Biochemist: The target is the rice two-component response regulator ORR41.

Target sequence: MARKMIRVLLVEDEEINRVVARAALKAAGGGDVVDEAENGEVAVQRVRDAAAPYDLVLMDKQMPVMDGHEATRRIRGMGVTTPIVAVSSDGLPADVDAFITAGADDFTSKPLSKEKLGVILAKFRLA

Starting antibody Fv, numbered sequentially along each chain: VH: EVQLVQSGAEVKKPGESLKISCKGSGYTFTDTFLGWVRQMPGKGLEWMGIINPKFDYTRYSPSFQGQVTISADKSITTAYLQWSSLKASDTAMYYCARVLSTPKSLIYDLWGQGTLVTVSS VL: DIVMTQTPLSSPVTLGQPASISCRSSQSLLNNHGINMLSWLQQRPGQPPRLLIYEASKRFSGVPDRFSGSGAGTDFTLKISRVEAEDVGVYYCMQLLQPPFTFGGGTKVEIK

Predicted starting complex, target first:
Amino acid sequence: MARKMIRVLLVEDEEINRVVARAALKAAGGGDVVDEAENGEVAVQRVRDAAAPYDLVLMDKQMPVMDGHEATRRIRGMGVTTPIVAVSSDGLPADVDAFITAGADDFTSKPLSKEKLGVILAKFRLA
Amino acid sequence: EVQLVQSGAEVKKPGESLKISCKGSGYTFTDTFLGWVRQMPGKGLEWMGIINPKFDYTRYSPSFQGQVTISADKSITTAYLQWSSLKASDTAMYYCARVLSTPKSLIYDLWGQGTLVTVSS
Amino acid sequence: DIVMTQTPLSSPVTLGQPASISCRSSQSLLNNHGINMLSWLQQRPGQPPRLLIYEASKRFSGVPDRFSGSGAGTDFTLKISRVEAEDVGVYYCMQLLQPPFTFGGGTKVEIK
């Protein structure tokens, strides 16, 4: 009867983009728990410390301290199979390939929308 | 060939320290994880923990957290399991295993021959 | 922790006859990618464990085709279509969905 709580890690260094992403997640029905990380190093720490596993990671490409590619590699280096979707502003084929090589499962472009997130949630059995 | 070779059997007394080893060869050591599994005499298998040598990441079963240390030395492609103070209840066979990881799955595909540890007064 | 329950505890089988081993998990082992995170291991007497089946139904390289795995979610089966003398040993299921990874209690297959 009660639906599964969906836990999302949103990794994005710009506050405006985090606000947009949270709104889109809420509209898509996937924002029950949204933890935020402003860079890859914080993202890795969040995954390591999480009391319950995340159901989805939205990983921005470029961030200070540690970028999305390295953060993705380190999260996979923990044996974590949580879906990681790369988020980028340009969607160039080389960027997509680099994220997949680092261990991401999918790619989407900014801005995040209800529609894009709806597709992502369905793909990973979260909707 | 691709193999995991463990250190030899050990006979110890309670309170002694011990470090046993698992050497991987024939593959890229840092591309995989290595796990440790205990089998008490006549009993089933128990997962102790896992290490990723590339990132020096370890995860322990709650049952073994604080009881053992898992480590690795990439330069000699070797993982270790160690106790600071052995108990008689540590008497068991200890296996290491290679873990292949993809973004979607984990596979325990290769197992060492085992190291028998006997702890008795 | 995910509890893994195997039945039977012992399976004496006439040479050349089939054997079937059941494994049940306390929660679904299906991950977000649609993969059932369940492996089957064989431990022959005096030997280390050996991988037979991964992802519930995929036979590992070098494993004879008389071994097959099936099931999904919480209910899984290992079948040996025609038991040979070399199949004597203890079989374990192992869940790999989340740490701590856990094993079933084992099923001893023996020739009667």

Structural biologist: All the structures and outcomes here are computed predictions, with no lab measurement behind them.

Biochemist: What does VH Tyr57Phe do?

Structural biologist: This CDR-H2 tyrosine rests against target Met78. The mutation is predicted to be harmless but no real help, so the starting design remains the running best. Phenylalanine keeps the contact, suggesting that the hydroxyl adds little.

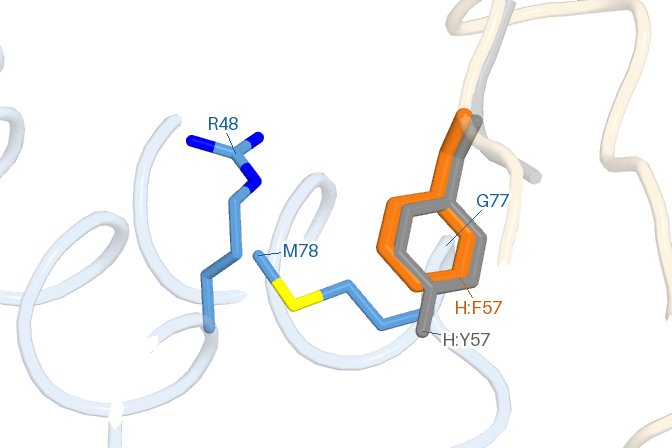
VH Tyr57Phe near target Arg48, Gly77 and Met78, with the old side chain gray, the new one orange and target residues blue. Here and below, any dashes link polar atoms that lie close in one sampled model; some don't hold up in repeat predictions, and the text doesn't count them.

Biochemist: What about VH Phe33Trp with VL Asn32Trp and His33Leu?

Structural biologist: VH Phe33, in CDR-H1, covers target Gly77, Met78 and Gly79. In CDR-L1, Asn32 and His33 lie against target Pro83 and Phe124 and hydrogen-bond to the backbone of Phe124 and Thr81, respectively. Computed binding goes down sharply, and the variant is dropped. No reliable pose emerges. Added bulk and the removal of polar groups are both plausible causes.

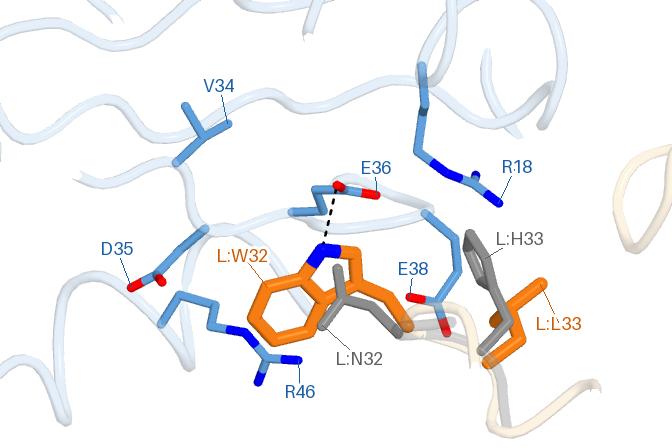
VL Asn32Trp and His33Leu near target Arg18, Asp35 and Glu36, with the old binder overlaid on the new pose.

Biochemist: And VH Ser101Tyr?

Structural biologist: This CDR-H3 serine only grazes target Arg76 and Gly79. The mutation is predicted to be helpful and gives a new running best. Tyrosine lies against target Arg76 and Gly77 at the end of a helix, where its broad ring probably covers surface that serine hardly reaches.

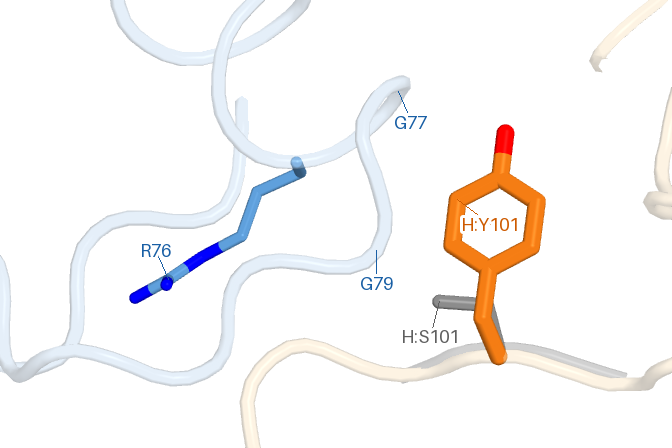
VH Ser101Tyr beside target Arg76, Gly77 and Gly79.

Biochemist: How does VH Tyr57Phe fare with Tyr101 in place?

Structural biologist: VH Tyr57 still touches target Met78. Computed binding is essentially unchanged, and the mutation is not kept. Phe57 meets target Arg74, Gly77 and Met78, and VH Tyr101 gains hydrogen bonds to the target backbone. However, VH Phe55 loses target Arg74 and VH Tyr101 loses target Gly77, so the shifts may cancel.

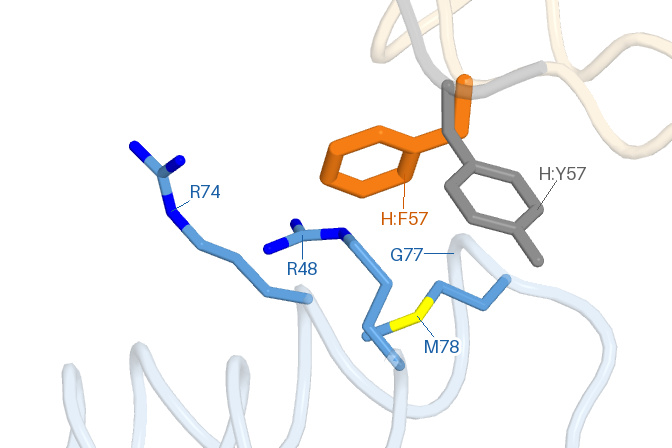
VH Tyr57Phe with target Arg48, Arg74, Gly77 and Met78.

Biochemist: What happens with VH Pro103Thr and Lys104Leu plus VL Asn32Phe?

Structural biologist: In CDR-H3, Pro103 sits against target Arg76 and Gly103, while Lys104 skims target Thr81 and Asp105. VL Asn32 bonds to the backbone of target Phe124. By the model, this variant is far less likely to bind, so the running best stands. The antibody cannot be placed with confidence. Losing proline may loosen the loop, and phenylalanine cannot supply asparagine's hydrogen bond, but neither effect is isolated.

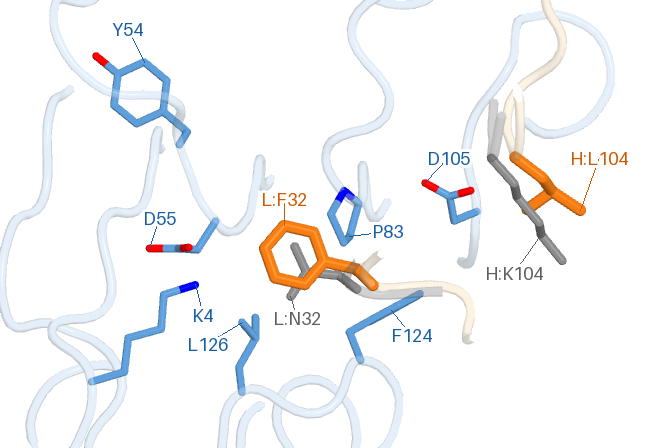
VL Asn32Phe and VH Lys104Leu near target Pro83, Asp105 and Phe124.

Biochemist: And VH Phe33Leu, Tyr57Phe and Thr58Ile together?

Structural biologist: Phe33 covers target Gly77 through Gly79, Tyr57 touches target Met78, and Thr58 has no lasting contact. Computed binding goes up greatly, and all three mutations enter the running best. Leu33 only brushes the same stretch, Phe57 meets target Arg48 as well as Met78, and VL Gln98 reaches target Pro53. A smaller residue at VH 33 may let the antibody settle better. Since Tyr57Phe alone makes little difference, at least one other mutation appears necessary, but we cannot say which.

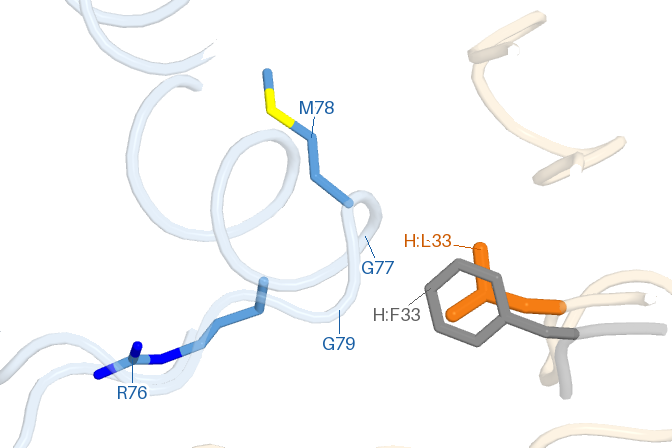
VH Phe33Leu beside target Arg76, Gly77, Met78 and Gly79.

Biochemist: What comes of VH Phe57Tyr and Tyr101Val with VL Asn36Ser?

Structural biologist: VH Phe57 contacts target Arg48 and Met78, and VH Tyr101 contacts target Arg76 and Gly77. VL Asn36 has no stable partner on the target. The combination is predicted to be very harmful and is discarded. Tyr57 keeps its contacts and Ser36 makes none, but Val101 rests on target Gly79 instead, and VL Gln98 loses target Pro53. Removing the ring at VH 101 is the likeliest cause.

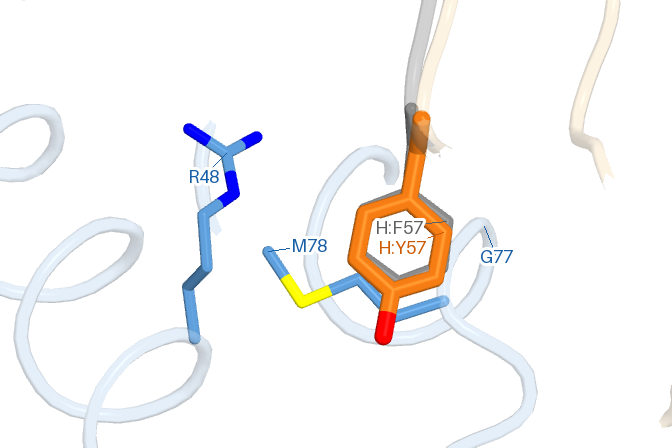
VH Phe57Tyr with target Arg48, Gly77 and Met78.

Biochemist: Suppose VH Phe57Tyr and Tyr101Val come with VH Thr102Ser instead?

Structural biologist: The two rings start with those same contacts, and Thr102 lightly touches target Thr81. Computed binding again goes down steeply, leaving the running best in place. Ser102 behaves much like threonine, Tyr57 keeps only target Met78, and Val101 scarcely reaches the target. VL Asn32 also switches its backbone hydrogen bond from target Phe124 to Asp55. Valine is again a suspect, though not separated from its companions.

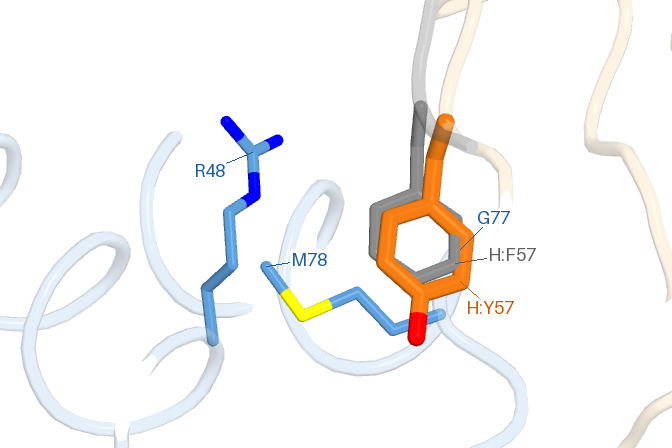
VH Phe57Tyr near target Arg48, Gly77 and Met78.

Biochemist: How about VH Phe57Glu and Arg59Gln with VL Asn32Phe and Gly34Gln?

Structural biologist: VH Phe57 lies on target Arg48 and Met78, and VH Arg59 grazes target Val47 and Arg48. VL Asn32 holds target Pro83 and Phe124, while VL Gly34 skims target Arg125. The model makes this variant much less likely to bind, and it is set aside.

The new contacts look attractive: Glu57 forms salt bridges with target Arg48 and Arg74, Gln59 bonds to the backbone of target Met78, and Gln34 bonds to target Arg125. But VL positions 32 and 33 both lose target Phe124. Exposed polar pairs must give up water to form, and may not repay that loss of packing.

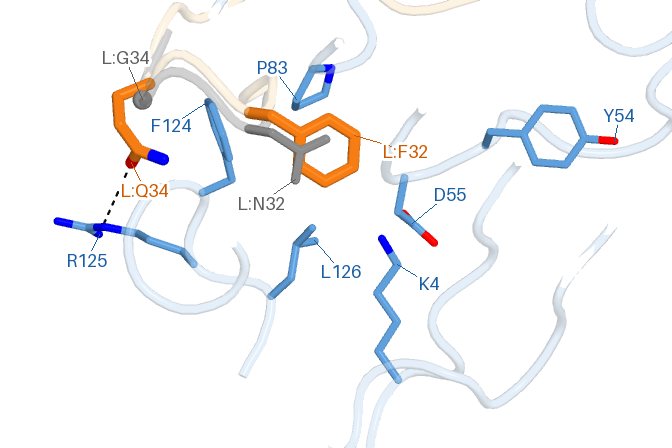
VL Asn32Phe and Gly34Gln among target Asp55, Pro83, Phe124, Arg125 and Leu126.

Biochemist: What of VH Thr102Asn, Ile107Thr and Tyr108Phe with VL Pro99Tyr?

Structural biologist: VH Thr102 brushes target Thr81, and the other three have no consistent target contact. Computed binding goes up slightly, making this the running best. VL Tyr99, in CDR-L3, hydrogen-bonds to the backbone of target Met78, and VH Arg59 gains a bond to the backbone of target Arg48. The mutated VH residues add no contacts, so those bonds may explain the small gain.

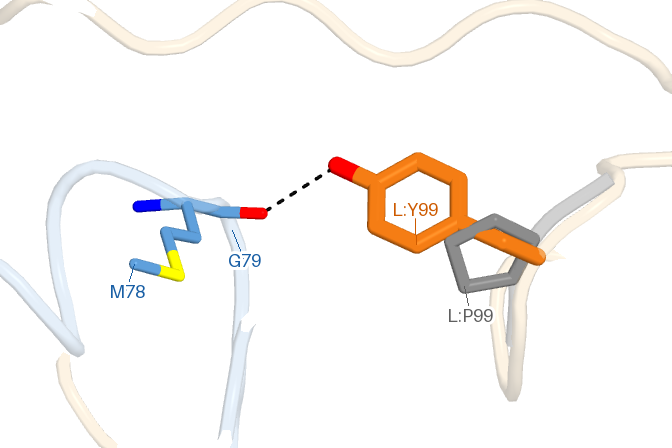
VL Pro99Tyr beside target Met78 and Gly79.

Biochemist: What does VH Phe55Ala do?

Structural biologist: This CDR-H2 ring lies along the target helix at Arg73, Arg74 and Gly77. The mutation is predicted to be harmful and is not kept. Alanine makes no lasting contact, and VH Asn52 loses its packing against target Gly77. A new salt bridge from VH Asp56 to target Arg48 apparently cannot replace the surface the ring covers.

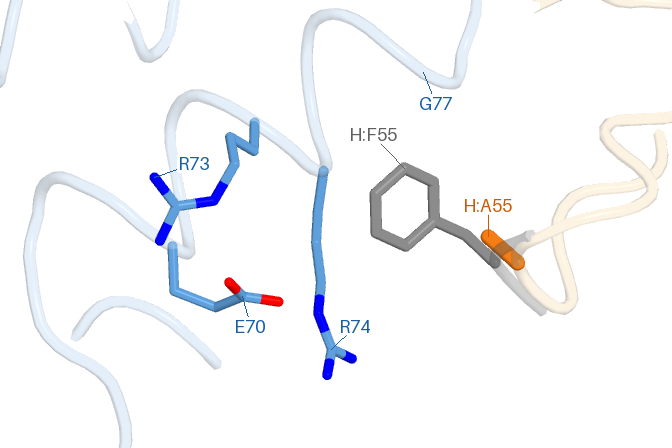
VH Phe55Ala with target Glu70, Arg73, Arg74 and Gly77.

Biochemist: And VL Tyr99Leu?

Structural biologist: The tyrosine bonds to the backbone of target Met78. Computed binding goes down a long way, so tyrosine stays. Leucine has no hydroxyl and finds no steady contact, and the bond from VH Arg59 to target Arg48 disappears too. That is probably only part of the reason, since the earlier running best with proline lacks both bonds and trails only slightly.

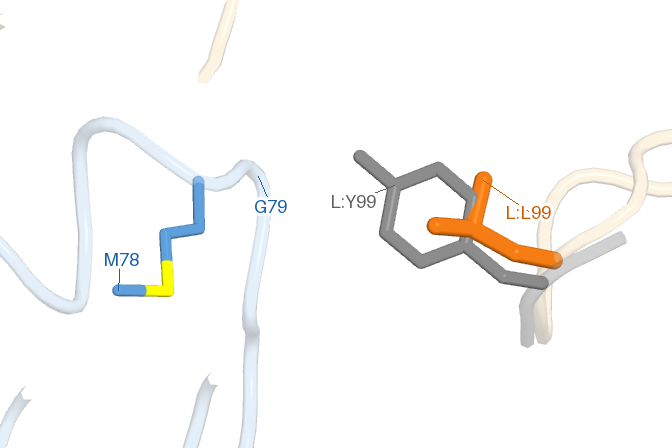
VL Tyr99Leu near target Met78 and Gly79.

Biochemist: How does VL Gly34Gln fare by itself?

Structural biologist: The glycine just reaches target Arg125. By the model, the variant is less likely to bind, and glycine is retained. Glutamine leans on Arg125, but VL Asn32 and His33 both lose target Phe124. Glycine may permit a loop shape that positions those neighbours.

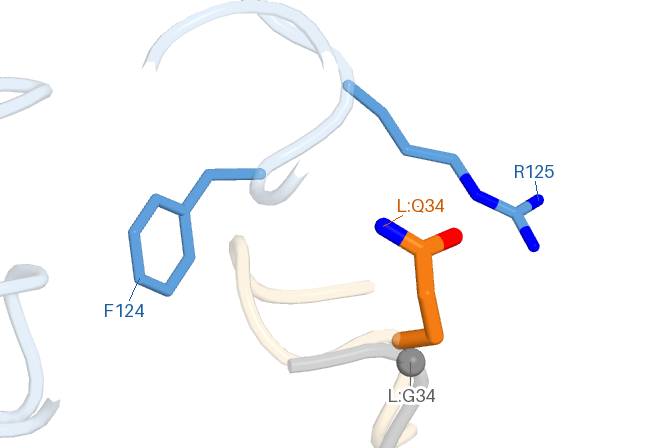
VL Gly34Gln beside target Phe124 and Arg125.

Biochemist: What about VH Leu33Arg?

Structural biologist: The leucine lightly contacts target Gly77 and Gly79. Arginine is predicted to be severely harmful and is rejected. There is no trustworthy pose to inspect, but a long, positive side chain may fit poorly so close to the backbone of an arginine-rich patch.

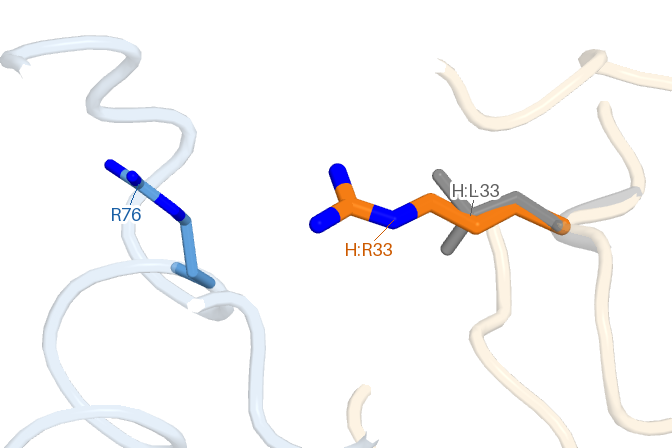
VH Leu33Arg near target Arg76, with the old binder overlaid on the new pose.

Biochemist: And VH Tyr101Ile?

Structural biologist: The ring rests on target Arg76 and Gly77. Computed binding goes down, so the running best keeps tyrosine. Isoleucine only skims those residues and target Gly79. Alongside serine and valine, this suggests that the position needs reach and a flat face more than hydrophobicity alone.

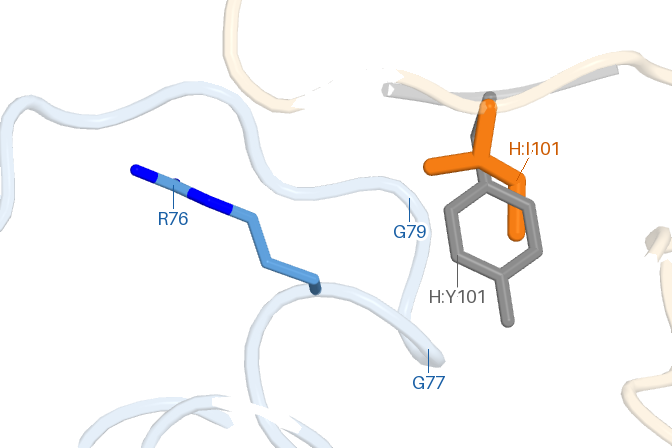
VH Tyr101Ile with target Arg76, Gly77 and Gly79.

Biochemist: What happens with VH Leu33Phe and Phe108Tyr plus VL Asn32Pro and Tyr99Pro?

Structural biologist: VH Leu33 grazes target Gly77 and Gly79, and VH Phe108 has no regular contact. VL Asn32 and Tyr99 bond to the backbone of target Phe124 and Met78, respectively. This variant is far less likely to bind, by the model, and is dropped. Phe33 covers target Gly77 through Gly79, Tyr108 stays clear, and Pro32 still touches target Pro83 and Phe124. Neither proline keeps its predecessor's hydrogen bond, which may explain the fall, along with the renewed bulk at VH 33.

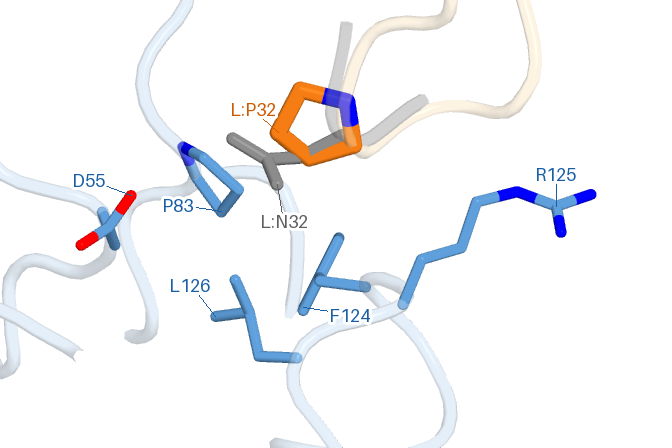
VL Asn32Pro among target Asp55, Pro83 and Phe124.

Biochemist: Which design comes out best overall?

Structural biologist: The one carrying VH Phe33Leu, Tyr57Phe, Thr58Ile, Ser101Tyr, Thr102Asn, Ile107Thr and Tyr108Phe, with VL Pro99Tyr. Its computed binding is far above the start, and its interface is confidently predicted.

Final sequence: VH: EVQLVQSGAEVKKPGESLKISCKGSGYTFTDTLLGWVRQMPGKGLEWMGIINPKFDFIRYSPSFQGQVTISADKSITTAYLQWSSLKASDTAMYYCARVLYNPKSLTFDLWGQGTLVTVSS VL: DIVMTQTPLSSPVTLGQPASISCRSSQSLLNNHGINMLSWLQQRPGQPPRLLIYEASKRFSGVPDRFSGSGAGTDFTLKISRVEAEDVGVYYCMQLLQYPFTFGGGTKVEIK

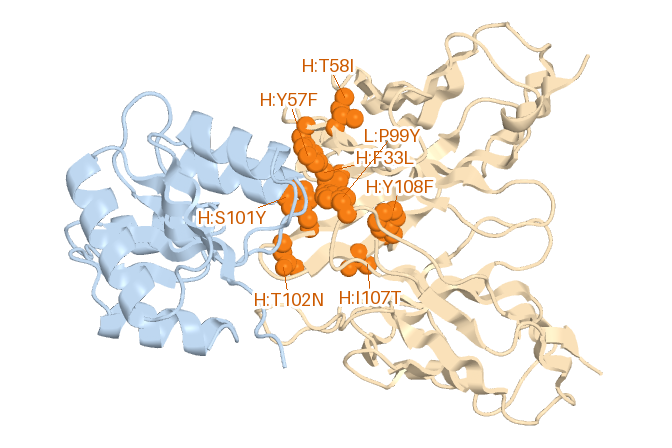
The whole final complex, with the target pale blue, the binder pale orange and side chains that differ from the start as orange spheres.

Biochemist: So what does this target want from a binder?

Structural biologist: The predictions favor aromatic rings around target Arg73 through Gly79. VH Phe55 and Tyr101 cover the helix, and VL Tyr99 bonds to the backbone of target Met78. Single mutations support all three. At VH 57, phenylalanine and tyrosine do about equally well, while VH 33 seems to suit a moderate, uncharged side chain such as leucine.

At the neighbouring patch of target Thr81, Pro83 and Phe124, they favor keeping VL Asn32 and His33 as polar partners for the target backbone, with glycine at VL 34.

They argue against replacing the key rings with aliphatic side chains, putting arginine at VH 33 and, on evidence from combined mutations only, putting large rings or proline at VL 32. Extra salt bridges do not rescue predicted binding in the variants that lose the existing packing.